Substitutions in a minibinder against a bacterial FeoA-like protein

The target was a bacterial ferrous iron transporter FeoA-like domain-containing protein.

Target sequence: MSKFAAAVRSLADLIPGQRARVAAVSGPAASRNRLLEMGLTRGTVIELIRVAPLGDPIELELRGYRLSVRRAEAANVSIESA

Starting binder sequence: MKNKKISLEEYKKYLEEFSKILGIPYPIEDHLEVAKQRLEHGEKLTYKETGENLRNMFEFLIENFDYSKEQIKKVEELLKKLQ

Here is the predicted structure of the unmutated complex.
């Protein structure tokens, strides 16, 4: 696989400094709608900025702002190469 | 924009007000956890950084969702306090 994002599969699998593009958001409608409202829409470029020492939450940068979310939610965001 | 430090308590208060004005499920507790860890590692939280973050989020929101004139005015007033 030449695409790094395809090997990782979801936003939750990024490591700090990696960038990816949102491919889709899945999961229950309420959770999915929340993620979309936070800007995790198809085509959005995101970067993982940091992972808290205990592994959760993670801090993302997208659309010029920082967004902190739990890995369980991030796992519902599929990604592709940016 | 002010480069003055913001306390964790003030930071939480601004995030809560932003979320309440717009009626959105902003992940305040996750933001607080990251902020606490930044402070533990010698970083500082500032009014400028907080304000820039919320303004950019606000601009995304108003491009994609409908908000009342009152909500927009209240957010603008909030953001001025963080400049």
């Amino acid at each position: 696989m030449s695409k790094f994002a395809a090997a990782v599969r979801s936003l939750a699998d990024l490591i700090p400094g990696q960038r990816a593009r949102v491919a889709a958001v899945s999961g229950p409608a309420a959770s999915r709608n929340r993620l979309l409202e936070m800007g995790l829409t198809r085509g959005t470029v995101i970067e993982l900025i940091r992972v808290a020492p205990l592994g959760d939450p993670i801090e993302l940068e997208l659309r010029g702002y920082r967004l902190s979310v739990r890995r369980a939610e991030a796992a519902n965001v599929s990604i592709e190469s940016a | 924009m002010k480069n003055k430090k913001i306390s964790l308590e003030e930071y939480k208060k601004y995030l809560e007000e932003f979320s309440k004005i717009l009626g959105i499920p902003y992940p305040i507790e996750d933001h607080l956890e990251v902020a606490k860890q930044r402070l533990e590692h010698g970083e500082k939280l500032t009014y400028k950084e907080t304000g820039e973050n919320l303004r950019n989020m606000f601009e995304f929101l108003i491009e994609n969702f409908d908000y009342s004139k009152e909500q927009i005015k209240k957010v603008e007033e909030l953001l001025k306090k963080l400049q």

Every structure and effect described here came from computational prediction, and none was measured.

1. Ile24Leu, computed against the starting design as template, was strongly negative for binding. The binder's Ile24 sat in a loop and only grazed the target's Met38. With leucine, no reliable bound arrangement emerged. Isoleucine branches closer to the backbone and may have helped shape the loop, but so faint a contact did not explain the loss. Ile24 stayed.

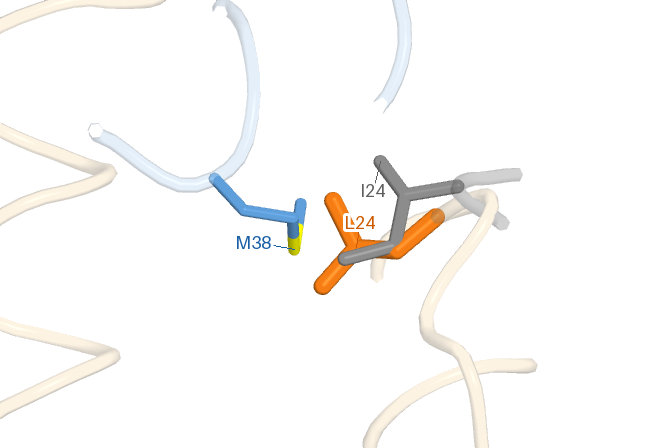
Ile24Leu beside the target's Met38, with the old side chain gray, the new one orange and target residues blue. Dashes in these pictures mark polar contacts in a single prediction; only those that persist from model to model count as bonds in the text.

2. Under His31Asp, predicted binding was far better. In the binder's second helix, histidine had rested against the target's Leu67 and Ser68 and hydrogen-bonded to the Ser68 backbone. Aspartate only brushed Ser68, so added contact could not account for the gain. Perhaps a side chain without a ring fitted more easily against this target strand. This design became the template.

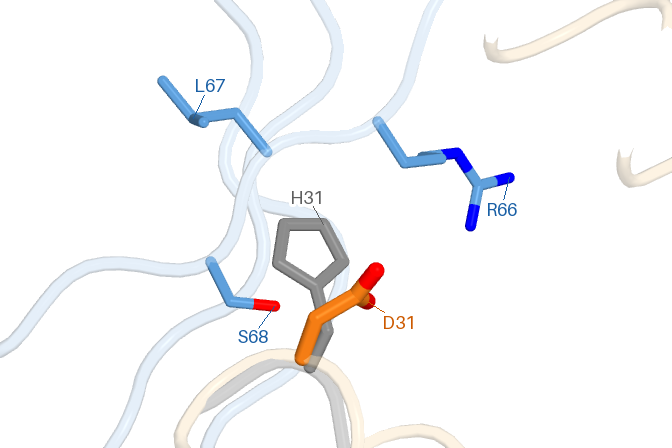
His31Asp with the target's Arg66, Leu67 and Ser68.

3. The substitution Phe60Leu was predicted to underperform the template by a wide margin. Phenylalanine, in the binder's third helix, had lain against the target's Gly39, Thr41 and Arg63. The leucine variant could not be placed on the target with confidence, leaving no new contacts to show why. Phe60 was retained.

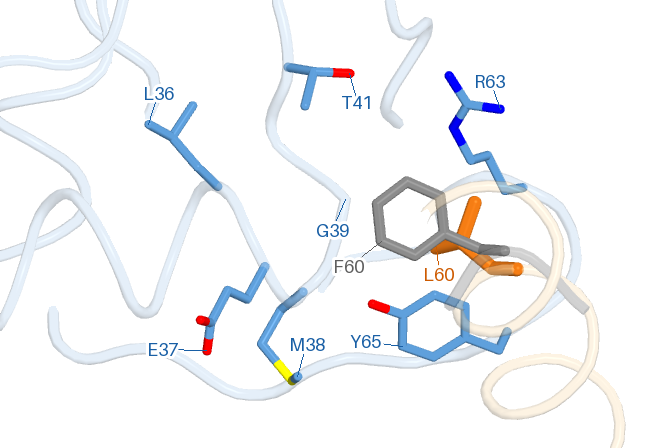
Phe60Leu with target residues including Gly39, Thr41, Arg63 and Tyr65.

4. Met1Lys was computed to be flat for binding. Neither residue made a lasting target contact from the binder's N-terminus, which probably explained why adding a charged side chain there mattered so little. The template was unchanged.

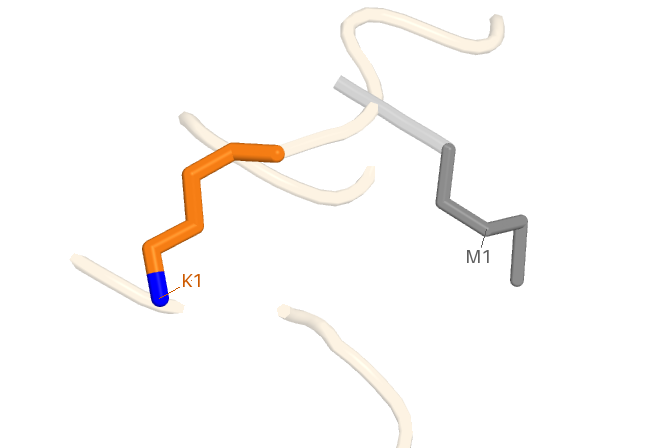
Met1Lys, with the old binder overlaid on the new pose and no target residue near enough to draw.

5. Under Val34Met and Leu61Phe together, predicted binding was better. In the binder's second helix, Val34 had reached only the target's Glu59, whereas the longer, flexible methionine spread across Arg50, Ala52, Pro57, Ile58 and Glu59. In the third helix, position 61 switched from the target's Glu37 to Met38, a natural partner for an aromatic ring. The binder's Tyr26 also gained contact with the target's Met38 and Leu67. Broader packing plausibly outweighed the loss of two salt bridges elsewhere, though neither substitution could be credited alone. Both entered the template.

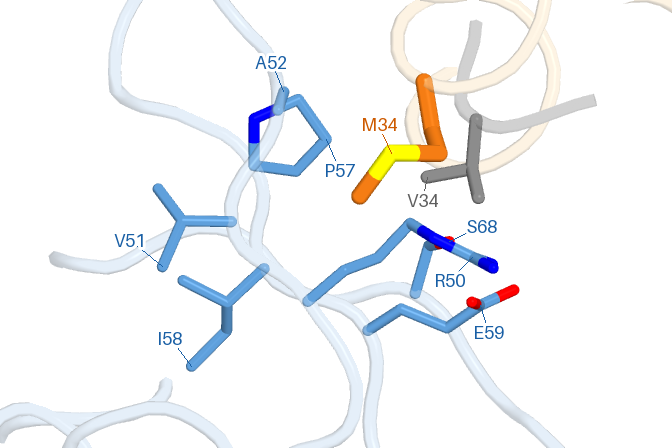
Val34Met with target residues including Arg50, Ala52, Pro57, Ile58 and Glu59.

6. Tyr26Phe roughly matched the template in predicted binding. From this binder loop position, either ring leaned on the target's Met38 and Leu67. These nonpolar neighbours seemed to have little use for tyrosine's hydroxyl group. With nothing clearly gained, Tyr26 stayed.

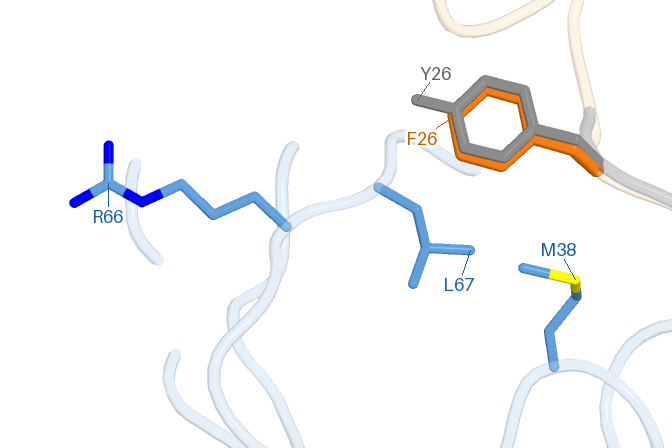
Tyr26Phe with the target's Met38, Arg66 and Leu67.

7. Asp30Phe with Phe61His, computed against the template, was negative for binding. Asp30, in the binder's second helix, had formed a salt bridge with the target's Arg70, although it also lay near the like-charged Glu73. Phenylalanine touched the target's Ser68, Val69 and Arg70 but could not pair charges. Meanwhile, the more polar histidine at binder position 61 left the target's Met38 for Glu37. Losing the salt bridge, the nonpolar contact or both could have caused the decline, and the pair was dropped.

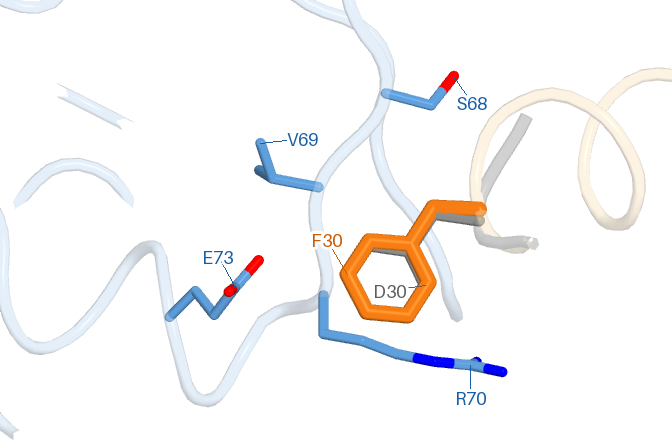
Asp30Phe with the target's Ser68, Val69, Arg70 and Glu73.

8. Under Asp31Glu and Met57Phe, predicted binding was essentially unaffected. The binder's Asp31 by now touched and hydrogen-bonded to the target's Ser68, close to the like-charged Glu59. The longer glutamate kept the Ser68 contacts and added a bond to its backbone. In the binder's third helix, Phe57 met the target's Met38 and Tyr65 just as methionine had. Both substitutions seemed to preserve the existing chemistry, although opposing effects could have cancelled. Neither was adopted.

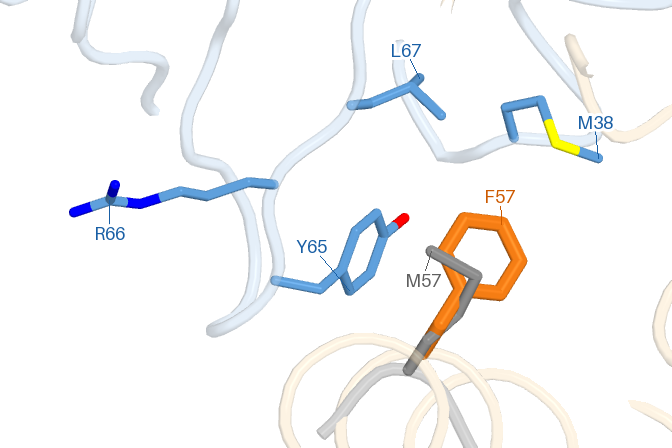
Met57Phe with the target's Met38, Tyr65, Arg66 and Leu67.

9. Gln37Ile fell far short of the template in predicted binding. From the binder's second helix, glutamine had nestled against the target loop at Ala52, Pro53 and Leu54, hydrogen-bonding to the backbone of Leu54 and Asp56. Isoleucine kept only the Ala52 and Pro53 contacts. A hydrocarbon side chain cannot satisfy exposed backbone polar groups, so the missing bonds were a likely cause. Gln37 remained.

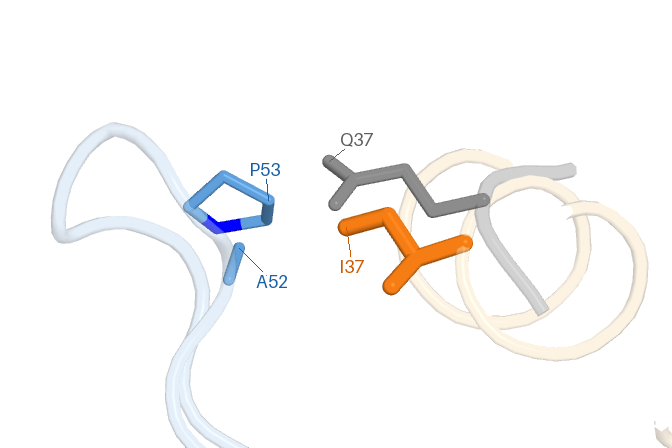
Gln37Ile with the target's Ala52 and Pro53, the old binder overlaid on the new pose.

10. Gln37Asp with Asn56Gly was computed to be strongly negative for binding. The binder's Asp37 touched the target's Pro53 and formed a salt bridge with Arg50, but lost glutamine's backbone bonds. In the binder's third helix, Asn56 had bonded to the backbone of the target's Gly64 and rested on Tyr65, which glycine scarcely reached. Glycine also tends to destabilize helices. The new salt bridge apparently could not compensate, though the damage could not be assigned to one substitution. Both were discarded.

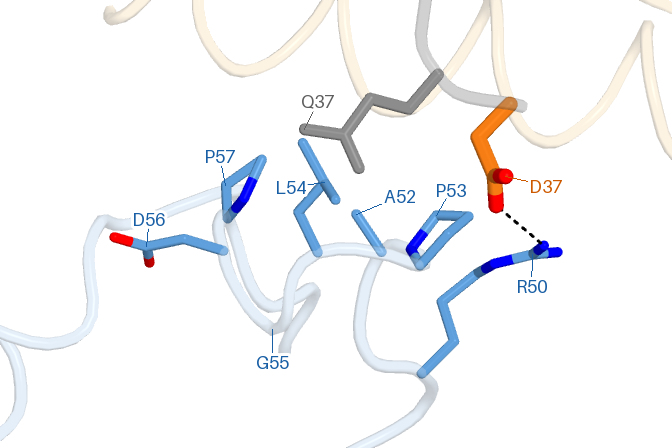
Gln37Asp with the target's Arg50 and the loop from Ala52 to Pro57.

11. Under Arg38Lys and His41Arg, predicted binding was far worse. Both positions lay in the binder's second helix. Arg38 had pressed against the target's Arg50 despite their like charges, and lysine made only marginal contact. The binder's Arg41 kept histidine's contact with the target's Pro53 but brought another positive charge near Arg50. Repulsion was a plausible explanation, although neither substitution was tested alone. The template stood.

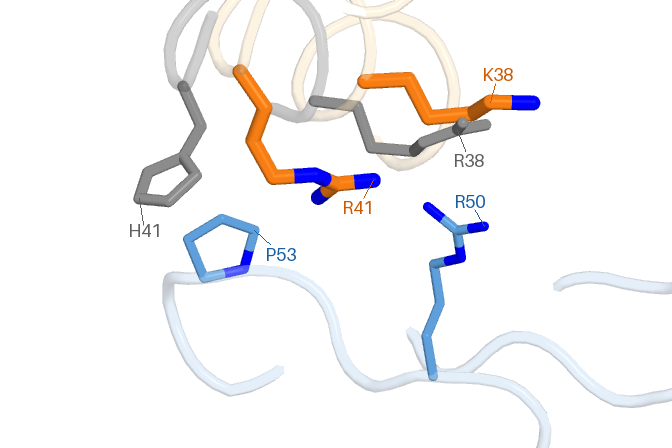
Arg38Lys and His41Arg with the target's Arg50 and Pro53.

12. Tyr11Arg was predicted to outperform the template. Position 11, in the binder's first helix, made no consistent target contact with either side chain, so any effect was presumably indirect. Elsewhere, the binder's Glu43 regained a salt bridge with the target's Arg50, and its Asp30 picked up the target's Val69. The binder's Asp31 lost both its Ser68 contacts and its unfavorable proximity to Glu59 on the target. These shifts may have contributed, but they did not establish a cause. Arg11 joined the template.

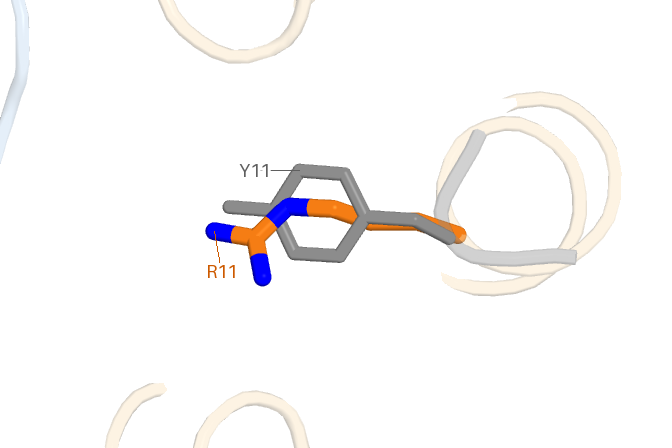
Tyr11Arg, with no target residue near enough to draw.

13. Phe60Gln, computed against the template, was flat for binding. The binder's Phe60 now lay against the target's Arg63 and Tyr65, and glutamine kept both contacts. An aromatic ring therefore seemed unnecessary here, despite the result with leucine in round 3. Phenylalanine and glutamine both end in flat groups that might suit these neighbours, but leucine had been tried on an earlier template, which limited the comparison. Phe60 stayed.

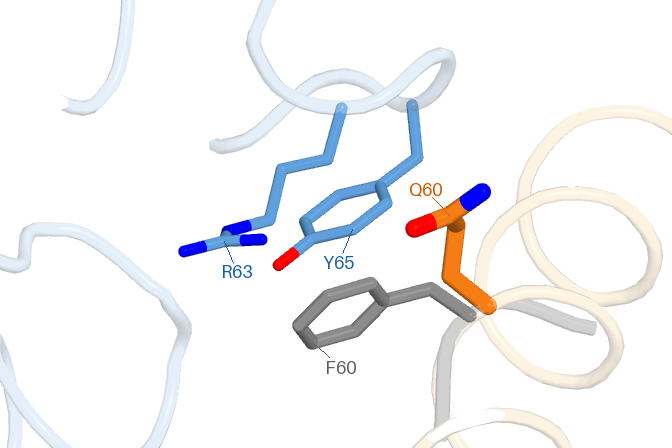
Phe60Gln with the target's Arg63 and Tyr65.

14. Under Gln37Trp, predicted binding was worse. The binder's tryptophan covered the target's Arg50, Ala52 and Pro53 but gave up the hydrogen bonds to the Leu54 and Asp56 backbone. The binder's His41 also lost its contact with the target's Pro53. A large ring apparently could not replace a well-placed amide, and Gln37 was kept.

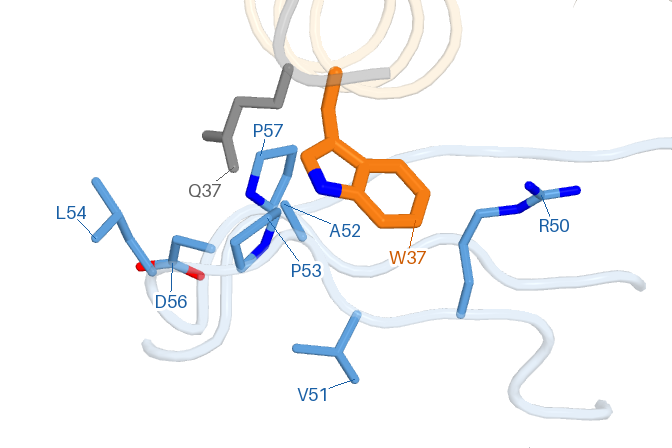
Gln37Trp with target residues including Arg50, Ala52, Pro53, Leu54 and Asp56.

15. His41Tyr was predicted to perform about as well as the template. Histidine had rested on the target's Pro53, and the larger tyrosine reached Leu54 as well. Either ring seemed an adequate partner for proline, and the extra contact brought no clear benefit. His41 remained in the binder.

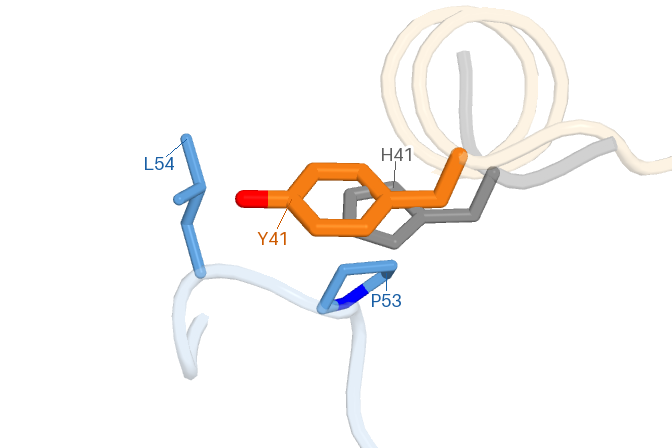
His41Tyr with the target's Pro53 and Leu54.

16. Met34Phe was computed to be flat for binding. The binder's phenylalanine retained methionine's contacts with the target's Arg50, Ala52, Pro57, Ile58 and Glu59, and added Val51. This patch appeared to accept either a flexible chain or a rigid ring, provided it was large and nonpolar. Met34 stayed in the template.

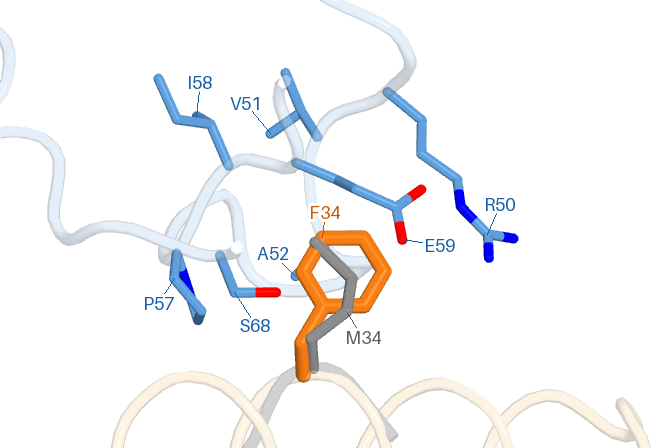
Met34Phe with target residues including Arg50, Val51, Ala52, Pro57, Ile58 and Glu59.

17. Under Gln37Thr, predicted binding was worse. The binder's threonine touched the target's Ala52 and Pro53 but made neither of glutamine's backbone hydrogen bonds. Although its hydroxyl can form such bonds, the side chain was probably too short to reach. Every replacement tried at position 37 had lost these bonds and fared worse, suggesting that both length and polarity mattered. Gln37 was retained.

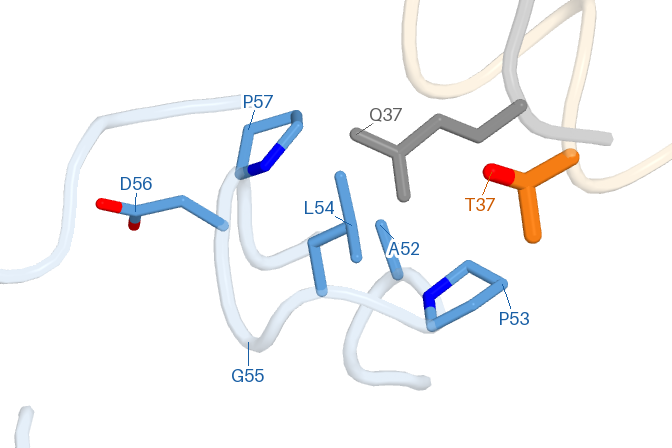
Gln37Thr with the target loop from Ala52 to Pro57.

18. Arg38Ser roughly matched the template in predicted binding. At this binder position, serine exchanged arginine's packing and like-charge contact with the target's Arg50 for a hydrogen bond to it, perhaps an even trade. Arginine thus appeared dispensable, which hinted that the loss in round 11 arose from added positive charge rather than from removing Arg38. The substitution was not adopted.

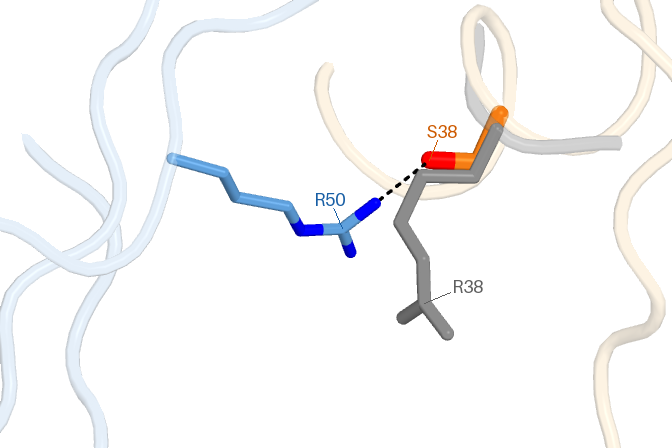
Arg38Ser with the target's Arg50.

The best design overall was the template from round 12, carrying Tyr11Arg, His31Asp, Val34Met and Leu61Phe. Its predicted binding was far better than that of the starting design, and its interface was modelled with confidence.

Final binder sequence: MKNKKISLEERKKYLEEFSKILGIPYPIEDDLEMAKQRLEHGEKLTYKETGENLRNMFEFFIENFDYSKEQIKKVEELLKKLQ

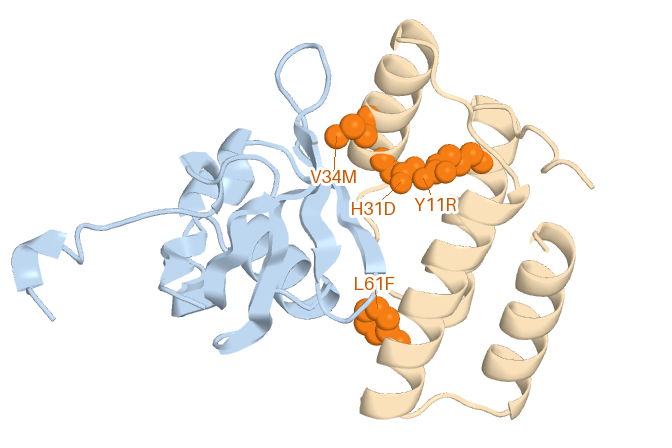
The final complex, with the target pale blue, the binder pale orange and the side chains that differ from the start shown as orange spheres.

The predictions favored a binder that combined nonpolar packing with precisely placed polar groups. The clearest preference was for glutamine at binder position 37, bonding to the backbone of the target's Leu54 and Asp56. Nearby, methionine or phenylalanine at binder position 34 covered the target surface around Ala52, Pro57 and Ile58, while a ring at binder position 41 rested on the target's Pro53. The target's Met38, Tyr65 and Leu67 formed another patch, covered by the binder's loop from Ile24 to Pro27 and by its Met57 and Phe61. Binder position 60 accepted phenylalanine or glutamine.

The favored designs also kept the binder's Asp30 and Glu43 paired with the target's Arg70 and Arg50, and its Asn53 and Asn56 bonded to the backbone of the target's Arg66 and Gly64, although none of these was tested alone. Aspartate was preferred to histidine at binder position 31, and arginine to tyrosine at 11, for reasons the contacts left unclear.

The predictions argued against leucine at binder positions 24 and 60 and against replacing Gln37. Less certainly, because the substitutions came in pairs, they also argued against adding positive charge near the target's Arg50, putting glycine at binder position 56, or giving up the binder's Asp30 and Phe61.